Scientist: A binder has to strip water from a protein surface and repay that cost by burying greasy side chains and finding partners for polar ones. How can a 71-residue helical minibinder do that on the TonB C-terminal domain-containing protein from Rubrivirga sp. SAORIC476?

The target sequence, possibly one domain of the protein, is MQGLARLALTSLLVALAAGCDSQPSPDVVYSLDEVAMRPTPLIGWSTAALLYDYPEFASRAGIDGAVRVSVVVGPDGTSQDPRIESSPNELLSEHALATVRALVWEPGEVNGAAVRVRGDVCVRYELEGTGVEAVGSTVFGWCGS

The starting binder is NNENMTRKELLEEIFELYDEKIESLERRLRALREAGDDSEEGREEIRRIEGMLRELKEQRKRVAEILAKMQ

The predicted pose of the binder on its target:
Amino acid sequence: MQGLARLALTSLLVALAAGCDSQPSPDVVYSLDEVAMRPTPLIGWSTAALLYDYPEFASRAGIDGAVRVSVVVGPDGTSQDPRIESSPNELLSEHALATVRALVWEPGEVNGAAVRVRGDVCVRYELEGTGVEAVGSTVFGWCGS
Amino acid sequence: NNENMTRKELLEEIFELYDEKIESLERRLRALREAGDDSEEGREEIRRIEGMLRELKEQRKRVAEILAKMQ
């Protein structure tokens, strides 16, 4: 009984850890689809939206839309090389870029090790109403998710 | 303007943002409770703020624990 229980537990652990590569290269930048664990903001996507409010000048001016920000999430959980890929307006670009730069991440993982992961963050800026009474909200996430 | 802020410096800024947001919501919650609005709208607003506070306080505690390990 002892040998069967240890074999089952050992087989499960080995299968989870068994890959072609036991340790990923630090020079490799993975895509979101190549990792077992995608990077996620430490504070969560919804909490990021609460802390990094819609820019007031943009909401008053009726400026909305979606910004796509390419970023590399490092194994230390910091944003590296963030770049605007598309944007409807420079005020939204500035806000989205500053927000992505300020994020702290749970890093992505391959074989249980933190790795560099490049992905596109989509930041949607949505307005309800018009003028000074407009209510702005933001939605953060990996694009396509 | 520090483009390459360290992970610790970023977490310290996030902790301060949590404090500011929590304080703002607690002030609003106190004002709503003191107004005594028994309407369904008033009760829903209170519940919404209570939920946001619970989430923010949990995440602030997590950030504080991480910062404590970095000391």
């Amino acid at each position: 009984m002892q040998g069967l229980a240890r074999l089952a537990l050992t087989s499960l652990l080995v299968a989870l850890a068994a890959g072609c590569d036991s340790q990923p290269s630090p020079d490799v930048v993975y895509s979101l689809d190549e990792v077992a664990m995608r990077p996620t903001p430490l504070i969560g996507w919804s909490t990021a939206a609460l802390l990094y409010d819609y820019p007031e000048f943009a909401s008053r001016a009726g400026i909305d839309g979606a910004v796509r920000v390419s970023v590399v999430v490092g194994p230390d959980g910091t944003s590296q090389d963030p770049r605007i890929e598309s944007s409807p307006n420079e005020l939204l670009s500035e806000h989205a870029l500053a927000t992505v730069r300020a994020l702290v991440w749970e890093p992505g993982e391959v074989n249980g090790a933190a790795v560099r992961v490049r992905g596109d963050v989509c930041v949607r800026y949505e307005l309800e109403g018009t003028g000074v009474e407009a209510v702005g909200s933001t939605v953060f996430g990996w694009c396509g998710s | 303007n520090n483009e390459n802020m360290t992970r610790k410096e970023l977490l310290e800024e996030i902790f301060e943002l949590y404090d500011e947001k929590i304080e703002s919501l607690e002030r609003r919650l106190r004002a709503l409770r003191e107004a005594g609005d028994d309407s369904e709208e008033g009760r829903e607003e209170i519940r919404r703020i209570e939920g946001m506070l619970r989430e923010l306080k949990e995440q602030r505690k997590r950030v504080a624990e991480i910062l404590a390990k970095m000391q």

Colleague: Every structure and binding effect here is inferred by computation, not observed. The starting binder has no reliable predicted position on the target. Each candidate carries one binder mutation and is compared with the current lead, initially that starting sequence.

Scientist: What does Lys21Trp do, in the first helix?

Colleague: It is predicted to be deleterious. It trades a flexible, charged side chain for a large aromatic one, but neither version docks convincingly, so contacts cannot explain the difference.

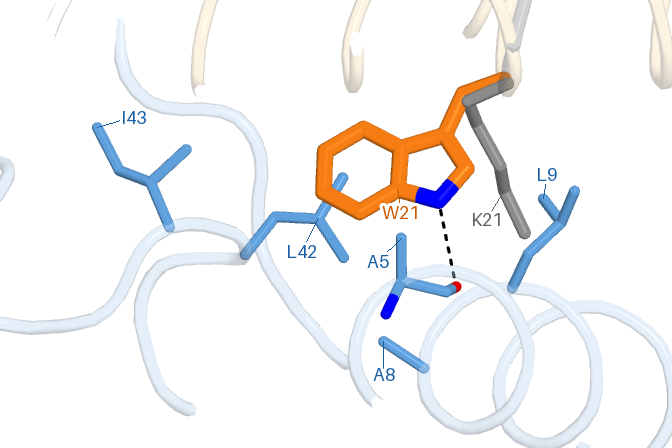
Lys21Trp near target Leu9, Leu42 and Ile43, with the old binder laid onto the new pose, the old side chain gray, the new one orange and target residues blue. Dashes in these pictures mark polar contacts in a single prediction; the description keeps to bonds found in a majority of the models.

Scientist: And Ile66Arg, in the second helix?

Colleague: That is predicted to be neutral. With either the hydrocarbon or the positive charge, the binder's placement remains uncertain. The starting sequence stays the current lead.

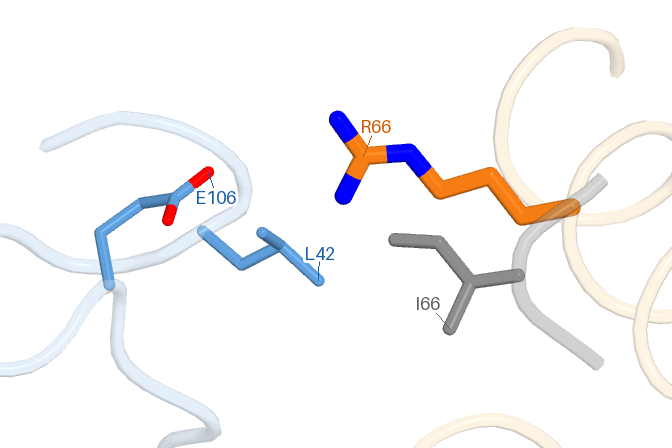
Ile66Arg with target Leu42 and Glu106.

Scientist: What about Gln59Asn, in the same helix?

Colleague: It is predicted to boost binding greatly. The binder now settles into a defined pose, with Asn59 resting against target Thr47 and hydrogen bonding to it. Asparagine keeps glutamine's amide on a chain one carbon shorter, which may hold it at the right distance with less flexibility to lose. This candidate becomes the current lead.

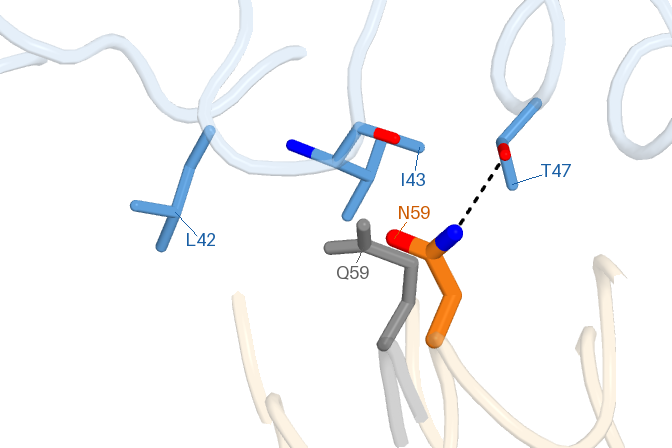
Gln59Asn with target Leu42, Ile43 and Thr47.

Scientist: How does Leu17Glu fare, in the first helix?

Colleague: The predicted effect is strongly negative. Binder Leu17 lies against target Tyr52, and with glutamate the model can no longer place the binder reliably. A carboxylate is costly to pull out of water and is probably a poor substitute for hydrocarbon beside that ring.

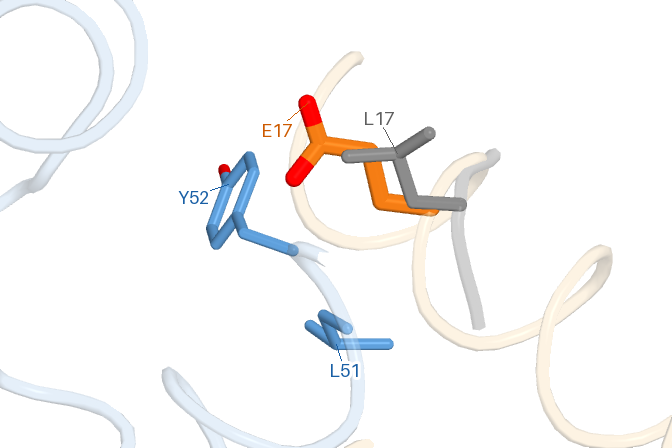
Leu17Glu with target Leu51 and Tyr52, the variant laid onto the earlier design's pose.

Scientist: What happens with Lys21Phe?

Colleague: It is predicted to diminish binding sharply. In the current lead, Lys21 leans on target Leu51 and forms a salt bridge with target Asp53; with phenylalanine, the pose becomes uncertain. Lysine seems suited to this border, offering a greasy stem and a charged tip. Neither aromatic residue tried here can supply that charge.

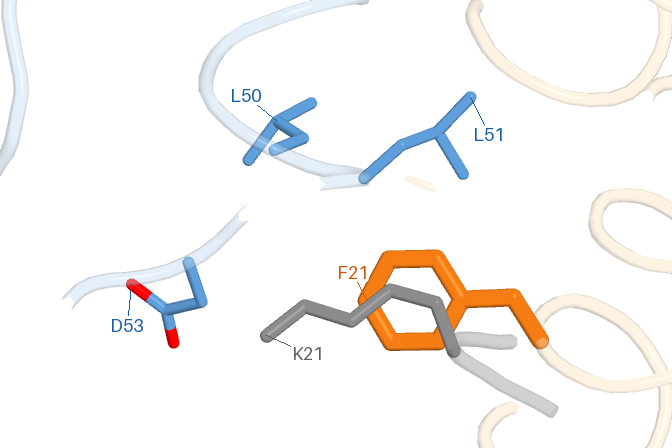
Lys21Phe with target Leu50, Leu51 and Asp53.

Scientist: And Arg62Gln, in the second helix?

Colleague: The predicted effect is negative. Binder Arg62 only grazes target Leu42, and glutamine makes no lasting contact, although binder Asn2 now meets target Arg101. Losing so light a touch hardly explains the result.

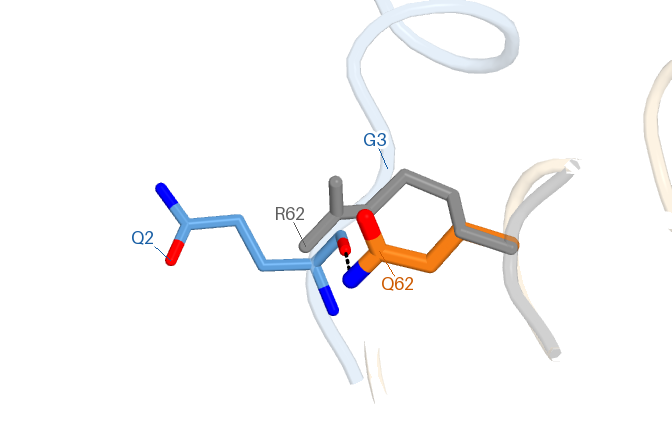
Arg62Gln with target Gln2 and Gly3, the old binder laid onto the new pose.

Scientist: What does Phe15Tyr do, in the first helix?

Colleague: It is predicted to be strongly deleterious. Binder Phe15 has no consistent contact with the target, yet adding a hydroxyl leaves the docking unresolved. The interface offers no explanation. An effect on the binder's own fold is possible, but that is conjecture.

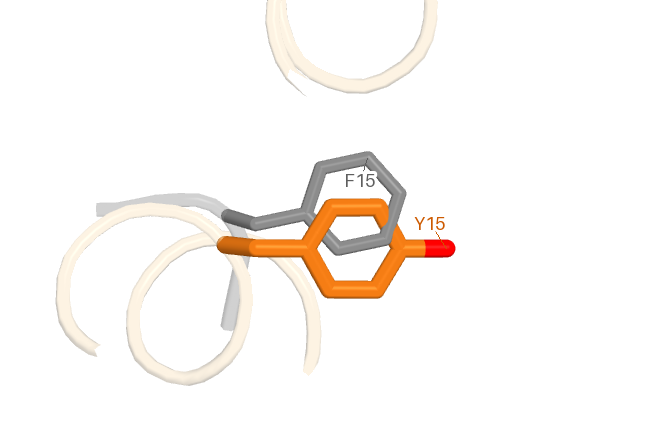
Close-up of Phe15Tyr, with no target residue near enough to be drawn.

Scientist: What about Leu10Ala, earlier in that helix?

Colleague: That is predicted to diminish binding. Leu10 covers target Ala102 and Val104, whereas alanine reaches only Ala102. Elsewhere, binder Arg7 loses its hydrogen bond to the backbone of target Trp105, and binder Leu11 and Ile14 part from target Leu42 and Ile43, respectively.

Binder Asn4 gains contact with target Gln80 and a hydrogen bond to the backbone of target Asp81, while binder Met5 meets target Arg101. The helix appears to shift, and these peripheral gains apparently cannot repay the losses.

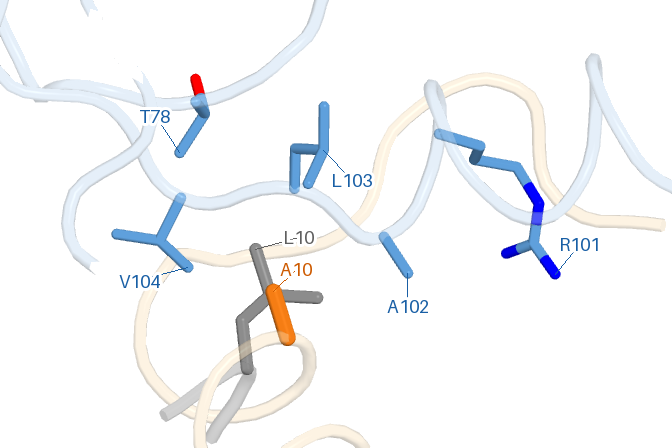
Leu10Ala with target Ala102, Leu103 and Val104.

Scientist: How does Glu55Gly turn out, in the second helix?

Colleague: Its predicted effect is large and negative. Binder Glu55 hydrogen bonds to target Ser46 and Thr47, including the Thr47 backbone, and with glycine no dependable pose remains. Glycine removes those bonding groups and also tends to loosen helices, so either could contribute.

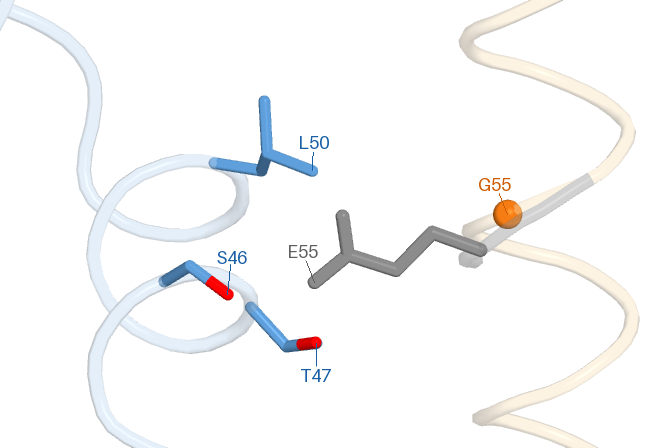
Glu55Gly with target Ser46, Thr47 and Leu50.

Scientist: And Leu10Tyr?

Colleague: It is predicted to be highly deleterious. Where leucine fits against target Ala102 and Val104, tyrosine leaves the binder without a clear placement. Taken with the alanine result, this suggests a need for a medium-sized aliphatic side chain: a methyl falls short, and a rigid phenol may be too bulky.

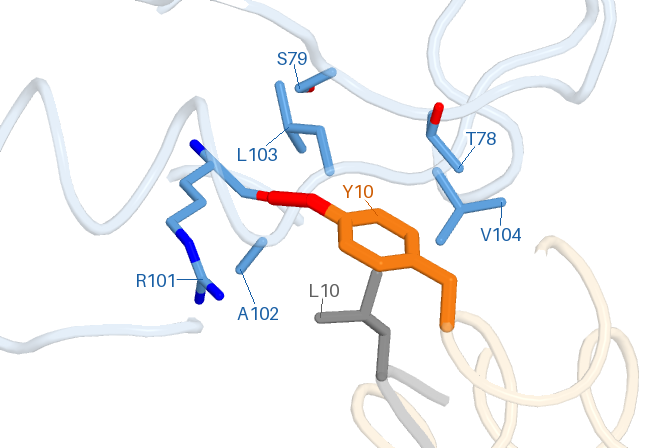
Leu10Tyr with target Arg101, Ala102 and Val104.

Scientist: What happens with Glu55Ala?

Colleague: This is predicted to diminish binding greatly, again leaving the pose undefined. Alanine favors helices, so glycine's flexibility is unlikely to be the whole story. Both replacements remove the carboxylate that bonds to target Ser46 and Thr47, which points to those hydrogen bonds as the important feature.

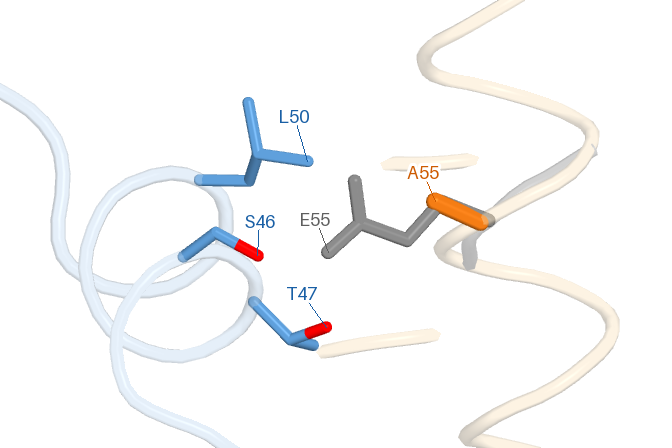
Glu55Ala with target Ser46, Thr47 and Leu50, the variant laid onto the earlier design's pose.

Scientist: What about Ile14Arg, in the first helix?

Colleague: The predicted effect is negative. Isoleucine nestles against target Ile43 and Val104, while arginine contacts target Tyr52 and Ala102 instead. The longer, charged side chain finds new neighbors, but probably covers the nonpolar surface less well than a compact, branched one.

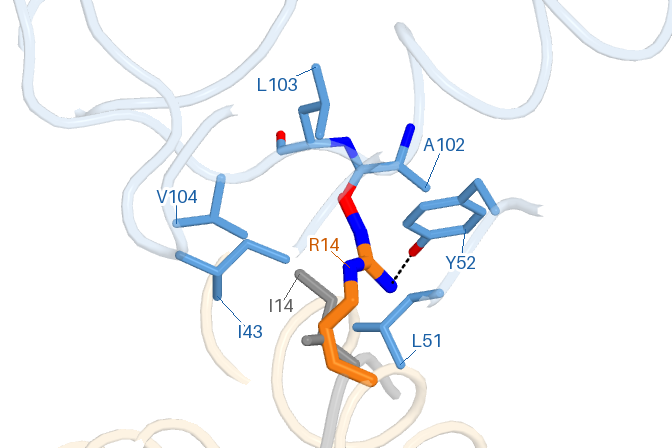
Ile14Arg with target Ile43, Tyr52, Ala102 and Val104.

Scientist: And Met5Gln, in the loop before that helix?

Colleague: It is predicted to be neutral. Methionine just brushes target Thr78, and glutamine has no persistent partner, so little seems to depend on that contact. The current lead still carries only Gln59Asn.

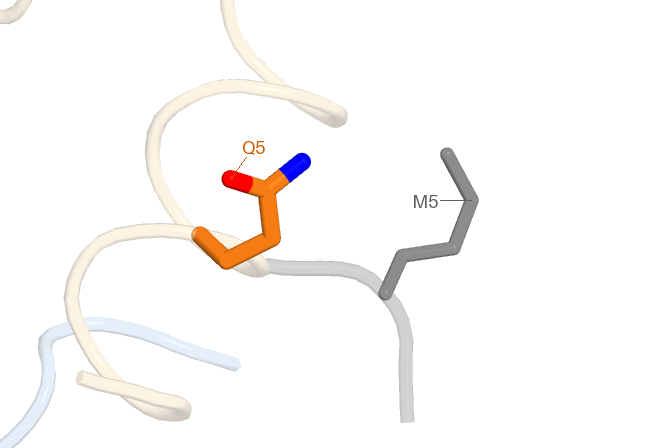
Met5Gln, with the old binder laid onto the new pose and no target residue near enough to be drawn.

Scientist: How does Met52Phe fare, in the second helix?

Colleague: It is predicted to be deleterious. Both side chains touch target Leu50. With phenylalanine, binder Arg62 gains a salt bridge to target Glu106, but binder Glu55 loses its hydrogen bond to the backbone of target Thr47. The stiff ring may seat the helix differently from pliable methionine, though the contacts alone do not settle the cause.

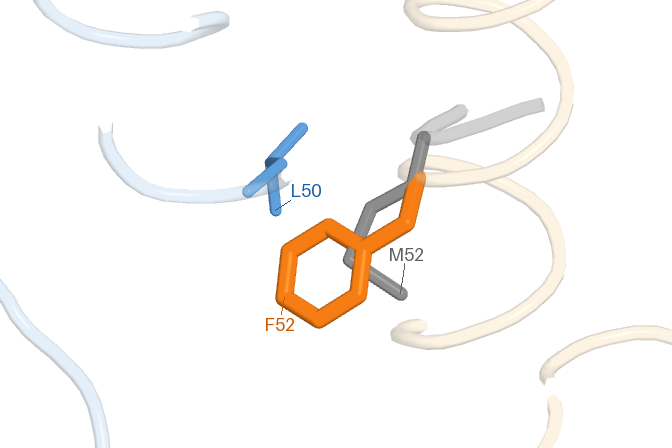
Met52Phe with target Leu50.

Scientist: What does Arg7Asp do, near the start of the first helix?

Colleague: The predicted effect is strongly negative. Binder Arg7 hydrogen bonds to the backbones of target Asp76 and Trp105 and lies along target Val104. With aspartate, the docking becomes unreliable. Arginine can donate hydrogen bonds to backbone carbonyls at long reach, whereas aspartate is short, cannot donate them, and may be repelled by target Asp76.

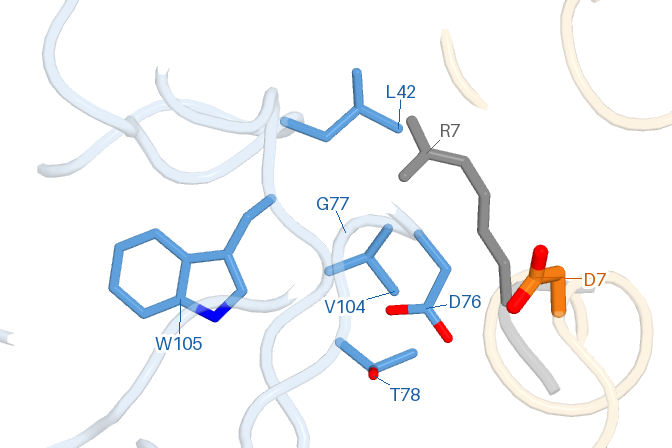
Arg7Asp with target Asp76, Val104 and Trp105, the variant laid onto the earlier design's pose.

Scientist: And Leu56Met, in the second helix?

Colleague: That is predicted to diminish binding substantially. Binder Leu56 sits against target Leu50 and Leu51, and methionine yields no trustworthy pose. Both are hydrophobic and similar in size, so leucine's branched shape may be what matters.

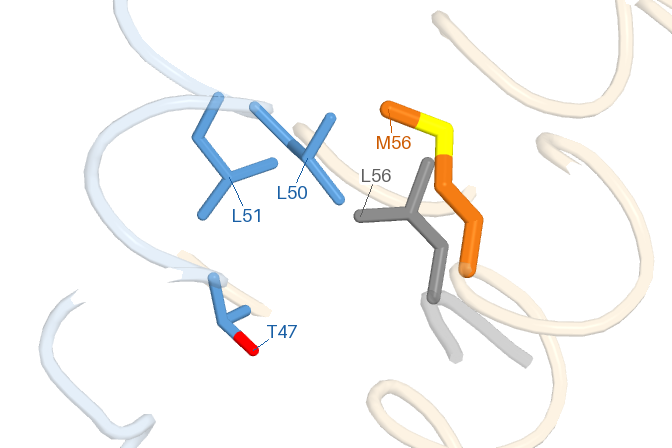
Leu56Met with target Thr47, Leu50 and Leu51.

Scientist: What about Arg62Phe?

Colleague: It is predicted to be strongly deleterious. Arginine's faint contact with target Leu42 gives way to an unresolved pose. Both replacements tried here remove a positive charge, which might help near acidic groups on either protein, but the current lead's contacts do not establish that.

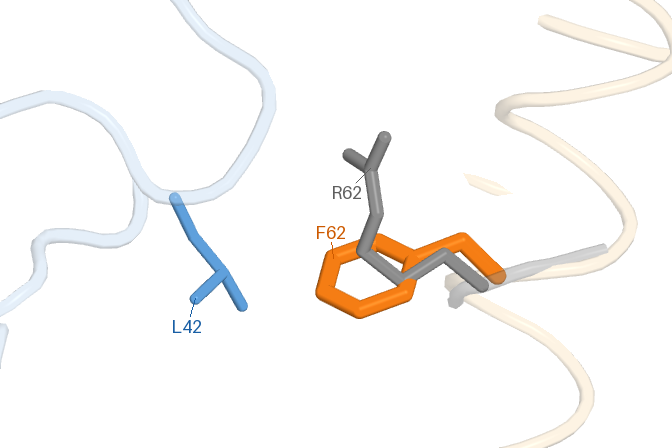
Arg62Phe with target Leu42.

Scientist: How does Leu11Tyr turn out, in the first helix?

Colleague: The predicted effect is negative and large. Binder Leu11 touches target Leu42 and Val104, and with tyrosine the binder has no settled position. As at binder position 10, a longer ring with a polar tip may not fit the space that leucine fills.

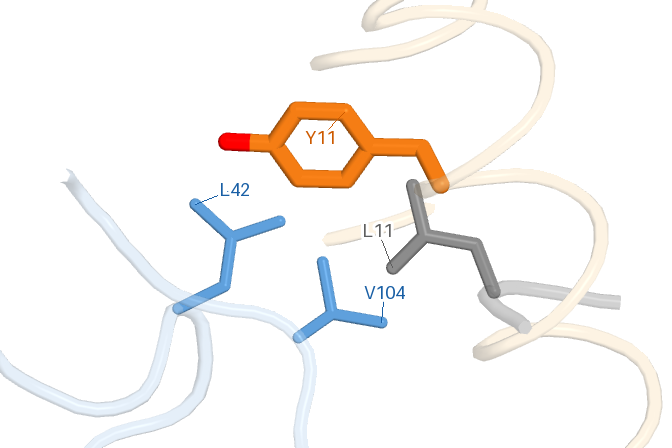
Leu11Tyr with target Leu42 and Val104.

Scientist: And Ile66Arg, this time with Asn59 present?

Colleague: It is predicted to be highly beneficial. Isoleucine rests on target Leu42, whereas arginine forms a salt bridge with target Glu106. Binder Val63 now covers target Leu42, binder Leu17 gains target Leu51, and binder Tyr18 gains target Ile43. In exchange, binder Arg7 loses its bond to the target Trp105 backbone, and binder Leu11 and Ile14 let go of target Leu42 and Ile43, respectively.

The same mutation is predicted to be neutral in the starting binder, so the salt bridge probably pays off only once Asn59 helps establish the pose. This candidate becomes the current lead.

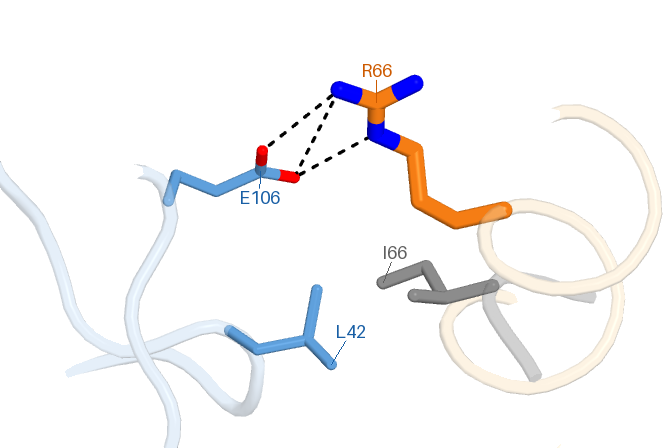
Ile66Arg with target Leu42 and Glu106, the old binder laid onto the new pose.

Scientist: Which design comes out best overall?

Colleague: The one carrying Gln59Asn and Ile66Arg. Its modelled interface is well defined, and it is predicted to bind far better than the starting binder.

Its sequence is NNENMTRKELLEEIFELYDEKIESLERRLRALREAGDDSEEGREEIRRIEGMLRELKENRKRVAERLAKMQ

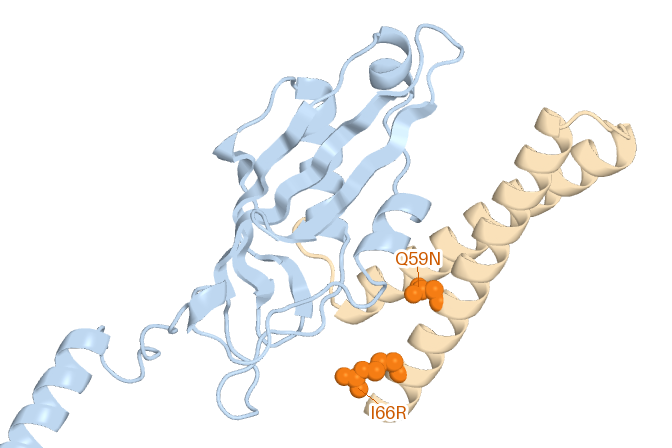
The final complex, with the target pale blue, the binder pale orange and the side chains that differ from the start as orange spheres.

Scientist: So what does this target want from a binder?

Colleague: The predictions favor two helices presenting closely fitted nonpolar side chains. Binder Leu10, Leu11 and Ile14 gather around target Val104. Binder Leu17, Tyr18, Met52 and Leu56 cover the region of target Leu50, Leu51 and Tyr52, while binder Val63 and Leu67 cover target Leu42. Binder Tyr18, Val63 and Leu67 are not varied, so their support comes from contacts alone.

Around that packing, the predictions favor polar groups with the right reach. Binder Asn59 offers a short amide to target Thr47 and the Ile43 backbone, and binder Glu55 a carboxylate to target Ser46. Long, positive side chains suit the edges: binder Arg7 reaches the backbone of target Asp76, binder Lys21 pairs with target Asp53, and binder Arg66 with target Glu106.

The predictions argue against charge at binder positions 14 and 17, aromatic rings at 10, 11, 21 and 52, and stripping the polar groups from 7 or 55. They also favor keeping leucine's size and shape at 10 and 56, and leaving binder Phe15 and Arg62 alone, even though these show little or no contact with the target.